# Side-chain swaps in a minibinder for an ECF sigma factor

The target was an RNA polymerase sigma-70 factor of the ECF subfamily, from Bacteroidota.

Target sequence: MKKLSDEELFTMIRLDNERAFTAVFDRYNQPLFRHVYQRTGSETETEEILQNIFISLWKNRQTIVIKDSIRPYLMGAAKRSVFAYYSRTAVEIEHSQLLLARAEPFEYPAEEFMIARELETILDHEVEKMPSTMRQIFLLSRKEHLSVREIASMLSVSEQTVKNNITLASKILRGKLSARHMIQLIPFLLFLS

Starting binder sequence: MSKLDKDDPEDRELYDFISEMYGEEVAENDEFDEESREDIKNAVKYFKKNPEEFREVVKRKKE

Structure prediction before any mutation:
Amino acid sequence: MKKLSDEELFTMIRLDNERAFTAVFDRYNQPLFRHVYQRTGSETETEEILQNIFISLWKNRQTIVIKDSIRPYLMGAAKRSVFAYYSRTAVEIEHSQLLLARAEPFEYPAEEFMIARELETILDHEVEKMPSTMRQIFLLSRKEHLSVREIASMLSVSEQTVKNNITLASKILRGKLSARHMIQLIPFLLFLS
Amino acid sequence: MSKLDKDDPEDRELYDFISEMYGEEVAENDEFDEESREDIKNAVKYFKKNPEEFREVVKRKKE
Repeated sequence: MKKLSDEELFTMIRLDNERAFTAVFDRYNQPLFRHVYQRTGSETETEEILQNIFISLWKNRQTIVIKDSIRPYLMGAAKRSVFAYYSRTAVEIEHSQLLLARAEPFEYPAEEFMIARELETILDHEVEKMPSTMRQIFLLSRKEHLSVREIASMLSVSEQTVKNNITLASKILRGKLSARHMIQLIPFLLFLS
Repeated sequence: MSKLDKDDPEDRELYDFISEMYGEEVAENDEFDEESREDIKNAVKYFKKNPEEFREVVKRKKE
């Protein structure tokens, strides 16, 4: 898979080949992440944007035209996603005042809710494998939403130690879960189509 | 789809934003559909209200 051209891989993707899709993801995930992160400054938003780009690639595989390389498509999608991210932020500030006044709960599609729960289970499993200090810092950051300063104070360690542990924990999870996350989303997309 | 026209006052602001975010070559040569132009307009409004955040993005790109 690694040696195939983008055009060859995309021909296979149109034939529902999930390994070819994973190969495209592995080829472009890191450069796309760097590009988007430089512009958003947020790992969480960058990961969400990348996930949406690759979900859209799979979903629209029959209509997307690939000439020689998929890179221009992916980079164009990344640019548009950055614009949409900031556009949503501006619009949602205005909209949040109306939504707060109404205070009605949203209903999520059952399929998206199930995927979120499965991801949480996978993350919890991988977090349980972490060294104890790294796990504790990650859980305080992720589950309790404490800032780096708050965690450092609580655990009597430097802020740099907290940052380093969050970075290492995130790298471990991203390296192991990114491909797994994409593989799990493909069945969800196929179920919906 | 059309290029941004830096001599059109409406497009000038979008052009300057894209030039800062992606470089002058992108601002000069890329084409944008109506949806993308609307998203860029909204992003410009956001950064006008949040200039410190825009400066952080520009700094981060240099790193």

All structures and binding outcomes here were computed, and none was measured in an experiment.

## The helix faces around target Phe83 and Arg39

The first design made the swap Ile40→Gly in binder helix 3, where isoleucine had rested against target Phe83. Predicted binding was weaker, and the binder could not be placed reliably on the target. Glycine has no side chain to cover an aromatic ring and tends to loosen helices, so either effect may have contributed.

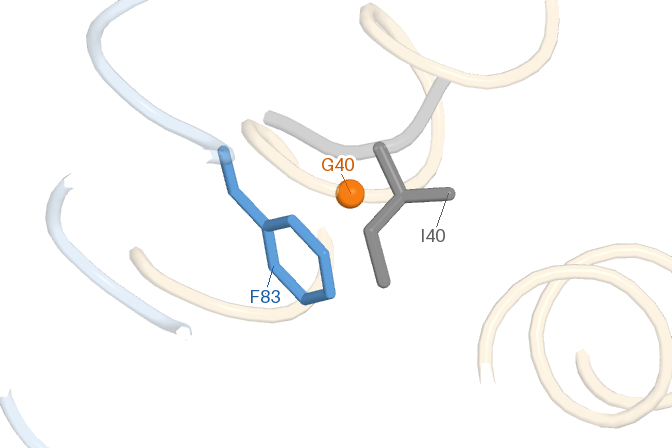
Ile40→Gly beside target Phe83, with the old side chain in gray, the new residue in orange and the target in blue. Throughout, dashed lines are the polar contacts of just the one model drawn; the description keeps to bonds found in a majority of the models.

Tyr22→Phe + Val57→Lys changed binder helices 1 and 4. Tyr22 had lain against target His35, Arg39, Lys79 and Phe83, and Val57 against Arg39. The predicted effect was negative, with no dependable bound structure. A lysine next to Arg39 could have caused charge repulsion, although this design did not separate the swaps.

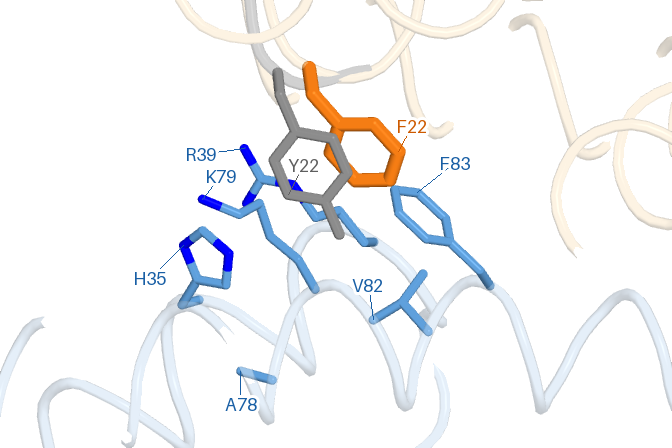
Tyr22→Phe, overlaid on the earlier pose among target His35, Arg39, Lys79 and Phe83.

Next came Asp39→Tyr + Ile40→Val + Arg60→Tyr. Binder Asp39 had touched target Phe83 and Ala84 and hydrogen-bonded to Ser87, Ile40 had met Phe83, and binder Arg60 had bonded to the backbone of target Gln38. Predicted affinity fell, and the arrangement of the complex became uncertain. Bulky rings may have disrupted the hydrogen bonds, while valine offered Phe83 less surface.

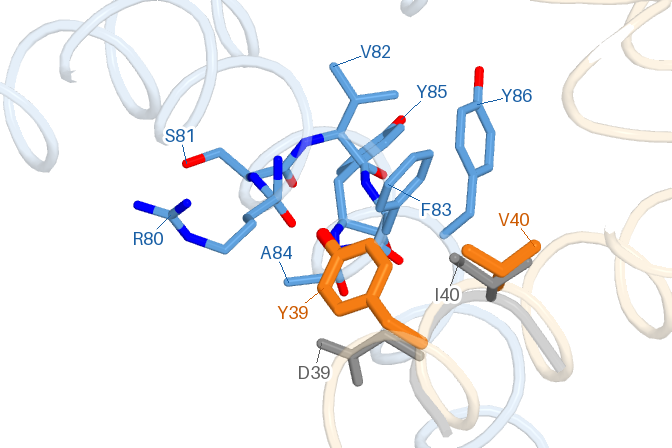
Asp39→Tyr + Ile40→Val, overlaid on the earlier pose near target Phe83 and Ala84.

In Met21→Trp + Tyr46→Gln + Arg60→Leu, the outgoing methionine had contacted target Arg39, the tyrosine target Tyr86, Thr89 and Ala90, and the arginine target Gln38. This was a poorer predicted binder than the start, and it yielded no trustworthy contacts. Crowding by tryptophan, loss of the tyrosine ring and loss of arginine's hydrogen bond were all plausible causes.

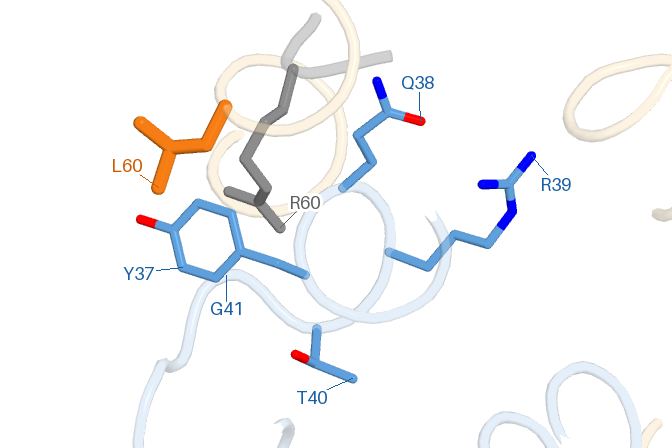
Arg60→Leu, overlaid on the earlier pose beside target Gln38 and Arg39.

Val57→Ile added a carbon to a helix 4 side chain that leaned on target Arg39. The swap was predicted to be harmless but brought no clear gain, so the start remained the running best. Ile57 kept Arg39 and reached target Tyr86, which also picked up binder Phe17 and Met21 but lost binder Tyr46. These changes may have roughly cancelled.

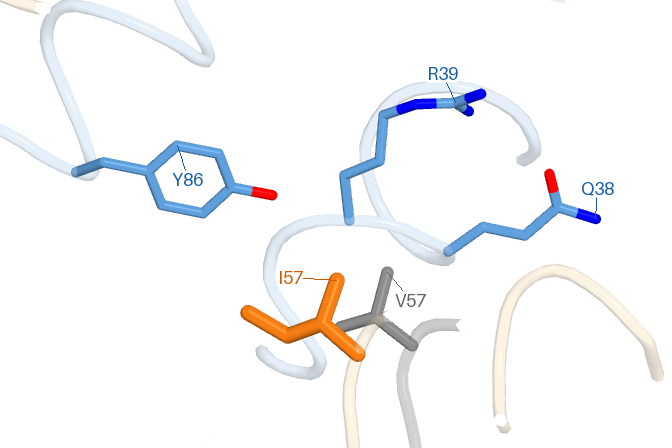
Val57→Ile with target Gln38, Arg39 and Tyr86.

Tyr22→Phe + Phe47→Arg altered both the binder ring lying between target Arg39 and Phe83 and a helix 3 ring that touched target Tyr86. Predicted binding was weaker than for the start, and no convincing placement emerged. Putting a charge where a nonpolar ring had sat was the more drastic change, and perhaps the costly one.

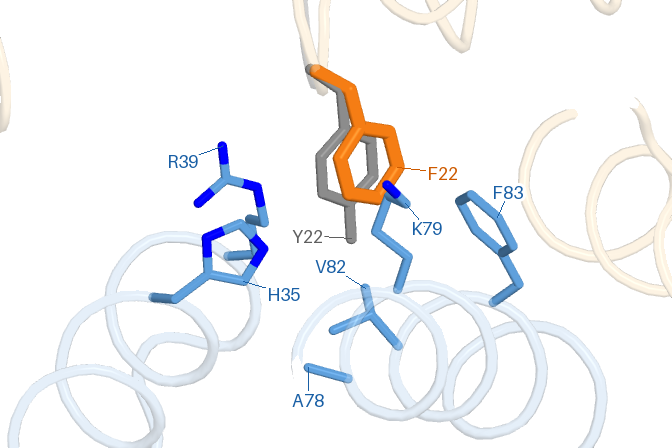
Tyr22→Phe, superimposed on the earlier pose with target His35, Arg39, Lys79 and Phe83.

## Binder helix 4 beside target Gln38 and Arg39

Ser36→Glu + Lys61→Val replaced a helix 3 serine that only grazed target Arg80 and a helix 4 lysine whose positive charge sat close to that of target Arg39. Predicted affinity rose sharply, and this design became the running best. Val61 still touched Arg39, Glu36 settled against Arg80, and binder Arg60 added a backbone hydrogen bond to target Gln38. Target Tyr86 exchanged binder Tyr46 for Phe17 and Met21. Removing a repulsion and adding an acid near basic residues probably both suited this surface, but their shares were unknown.

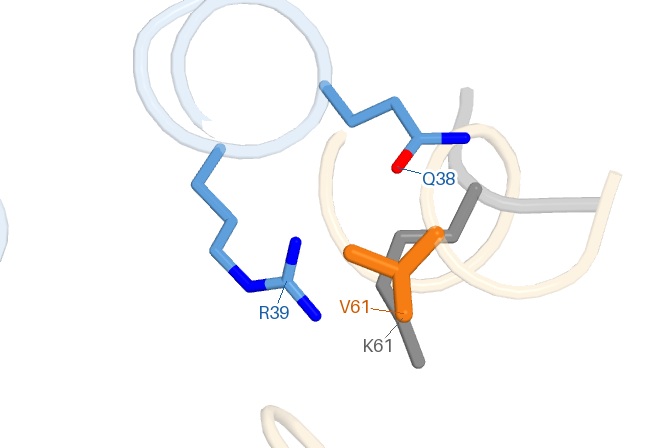
Lys61→Val beside target Gln38 and Arg39.

On that background, Arg60→Lys + Val61→Leu changed the arginine bonded to target Gln38 and the valine against target Arg39. The predicted effect was strongly negative. Leu61 reached both target residues, but Lys60 merely brushed Gln38, without hydrogen bonds, and binder Val57 left Arg39. Positive charge alone may not have replaced arginine's branched hydrogen-bonding group, or the larger leucine may have shifted the helix.

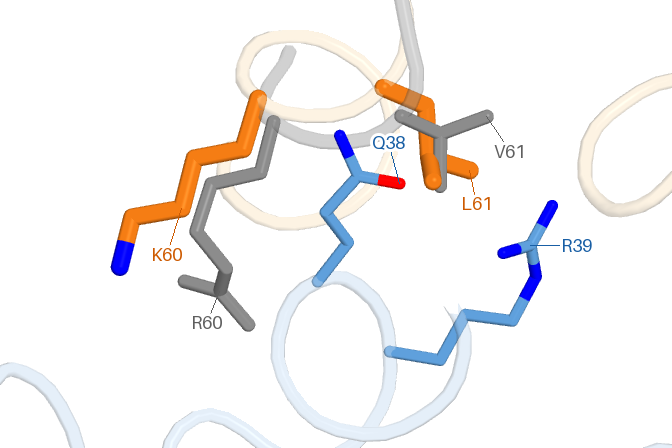
Arg60→Lys + Val61→Leu at target Gln38 and Arg39, with the old binder overlaid on the new pose.

## Binder helix 3 along target Tyr86 and Ser87

Asp39→Leu + Phe47→Leu put leucines in place of the aspartate bonded to target Ser87 and the ring against target Tyr86. The result was a better predicted binder, and both swaps were carried forward. Leu39 kept target Phe83 and Ala84 but gave up Ser87, while Leu47 stayed on Tyr86. Binder Tyr46 returned to Tyr86, Met21 left it, and Phe17 moved to Phe83; binder Arg60 lost its added backbone bond. Better packing around the target's rings may have outweighed the lost hydrogen bonds.

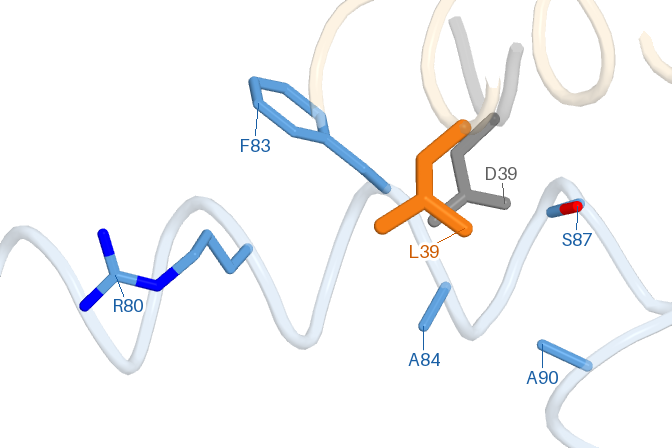
Asp39→Leu with target Phe83, Ala84 and Ser87.

Ile40→Leu + Ala43→Tyr + Tyr46→Pro lay wholly within binder helix 3, where Ile40 had touched target Phe83 and the others target Tyr86. Predicted binding was much weaker, with no reliable complex to inspect. Proline could have broken the helix, and tyrosine may not have fitted the space of an alanine.

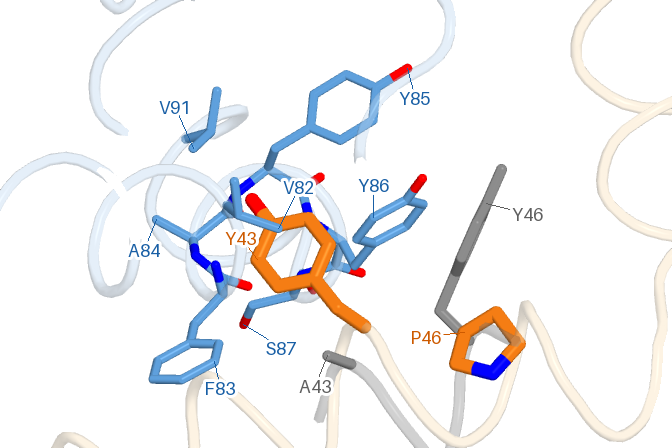
Ala43→Tyr + Tyr46→Pro, overlaid on the earlier pose near target Phe83, Tyr86 and Ser87.

Phe17→Ile + Asn42→Leu + Arg60→Thr replaced a ring on target Phe83 and the side chains hydrogen-bonded to target Ser87 and Gln38, respectively. The set was predicted to be very harmful, and the binder's position was left in doubt. With Leu39 already present, removing Asn42 probably left Ser87 without a polar partner, and threonine was likely too short to reach Gln38.

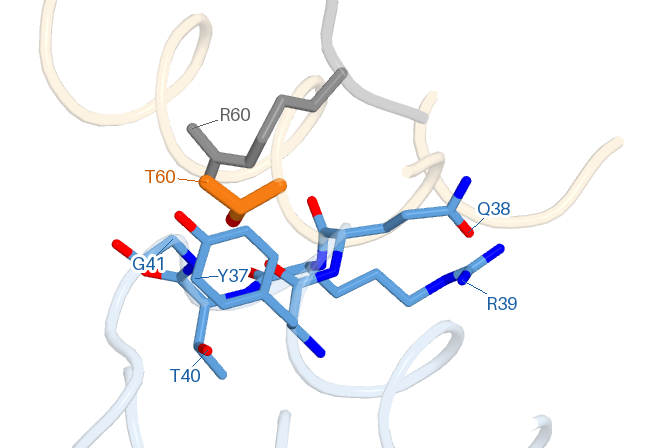
Arg60→Thr, overlaid on the earlier pose beside target Gln38 and Arg39.

Tyr46→Lys, made alone, exchanged a binder ring resting on target Tyr86 for a flexible, charged chain. Predicted affinity fell steeply. Lys46 hydrogen-bonded to the backbone of target Arg88 but no longer lay against Tyr86, which suggested that the ring's broad contact was worth more than the new polar one.

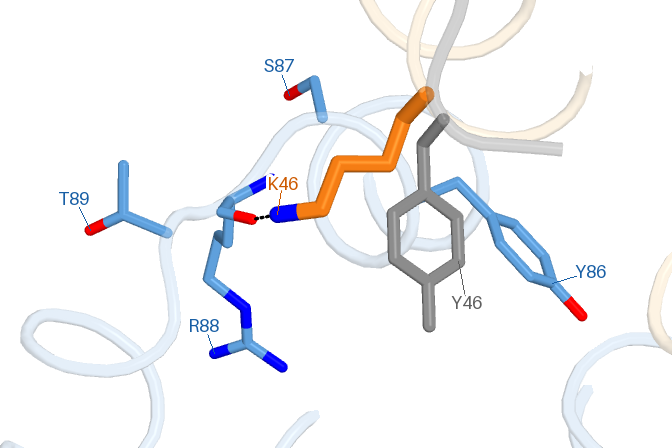
Tyr46→Lys with target Tyr86, Ser87, Arg88 and Thr89.

Leu47→Phe restored the starting residue where the binder's leucine had touched target Tyr86. Compared with the running best, predicted binding was weaker, so leucine stayed. Phe47 also met Tyr86, but binder Tyr46 lost that ring, Met21 gained it, and Phe17 moved there from target Phe83. This isolated a benefit of Leu47, whose smaller size may have let its neighbors settle more favorably.

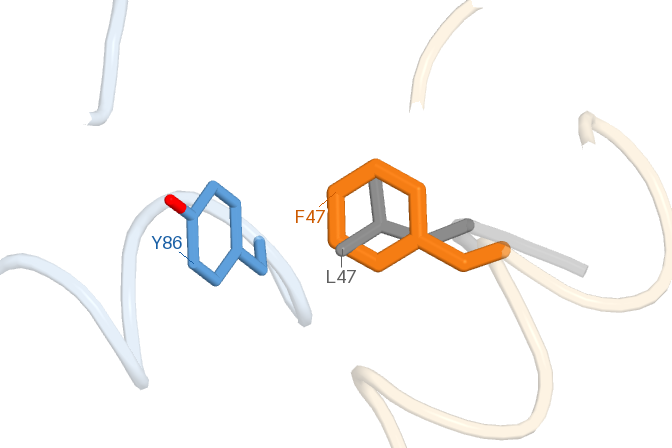
Leu47→Phe against target Tyr86.

## Binder helix 1 and the surroundings of target Phe83

Phe17→Leu + Ile18→Val + Leu39→Asp trimmed two helix 1 side chains and brought back the helix 3 aspartate; all the outgoing residues had touched target Phe83. The predicted effect was positive, giving a new running best. Each replacement kept that contact, and Asp39 regained its hydrogen bond to target Ser87. Binder Met21 joined them on Phe83, while binder Phe32 shifted from Phe83 to target Lys79, which binder Val26 also reached. The restored bond or an easier fit around the ring could have explained the gain.

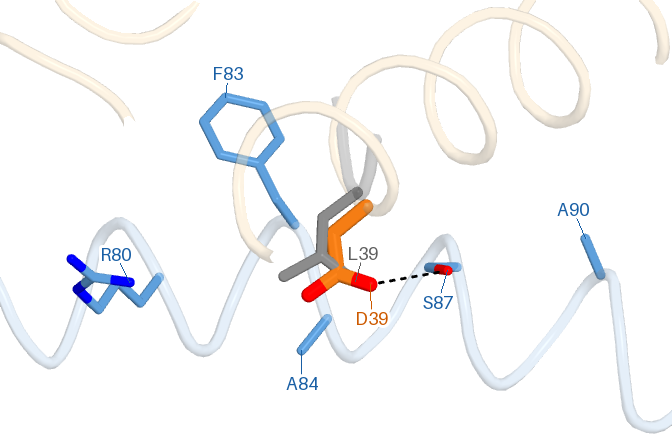
Leu39→Asp with target Phe83, Ala84 and Ser87.

Tyr22→Phe, now on its own, removed the hydroxyl from the binder ring touching target His35, Arg39, Lys79 and Phe83. Predicted binding was stronger, and the swap was kept. Phe22 held those contacts and added target Val82, although binder Val26 left Lys79. A wholly nonpolar ring probably sat more comfortably there. The earlier losses involving this swap may therefore have come from its partners, Lys57 and Arg47, or from the different background.

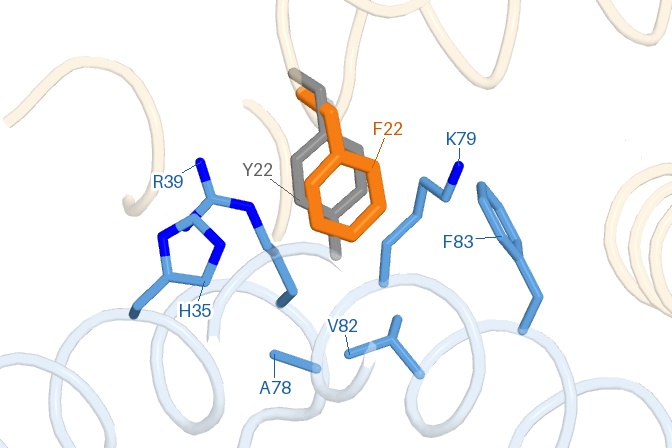
Tyr22→Phe among target His35, Arg39, Lys79, Val82 and Phe83.

## The interface as a whole

That design was the best overall and a far better predicted binder than the start. It carried Phe17→Leu + Ile18→Val + Tyr22→Phe + Ser36→Glu + Phe47→Leu + Lys61→Val.

Final binder sequence: MSKLDKDDPEDRELYDLVSEMFGEEVAENDEFDEEEREDIKNAVKYLKKNPEEFREVVKRVKE

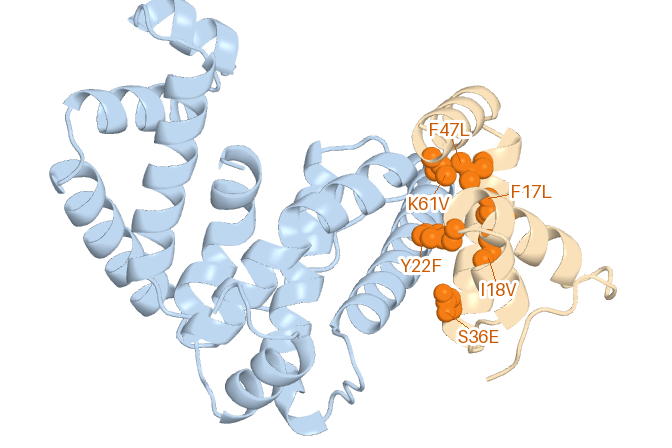
The final complex, with the target in pale blue, the binder in pale orange and side chains that differ from the start as orange spheres.

The predictions favored nonpolar cover for the target's aromatic rings: binder Leu17, Val18, Met21, Phe22 and Ile40 around Phe83, and binder Met21, Ala43, Tyr46 and Leu47 around Tyr86. Single swaps gave the clearest evidence, supporting phenylalanine over tyrosine at binder position 22, isoleucine over glycine at 40, tyrosine over lysine at 46 and leucine over phenylalanine at 47.

Around that core, the favored binder offered acids, Asp30 and Glu36, for salt bridges to target Lys79, and uncharged valines at 57 and 61 beside target Arg39. Its Asp39 and Asn42 hydrogen-bonded to target Ser87, and its Arg60 to target Gln38. Every design that replaced Arg60 had lower predicted affinity, though each carried other swaps too. With the same caution, the predictions favored avoiding lysine near target Arg39, arginine at binder position 47, and proline or added bulky rings on the contact face of helix 3.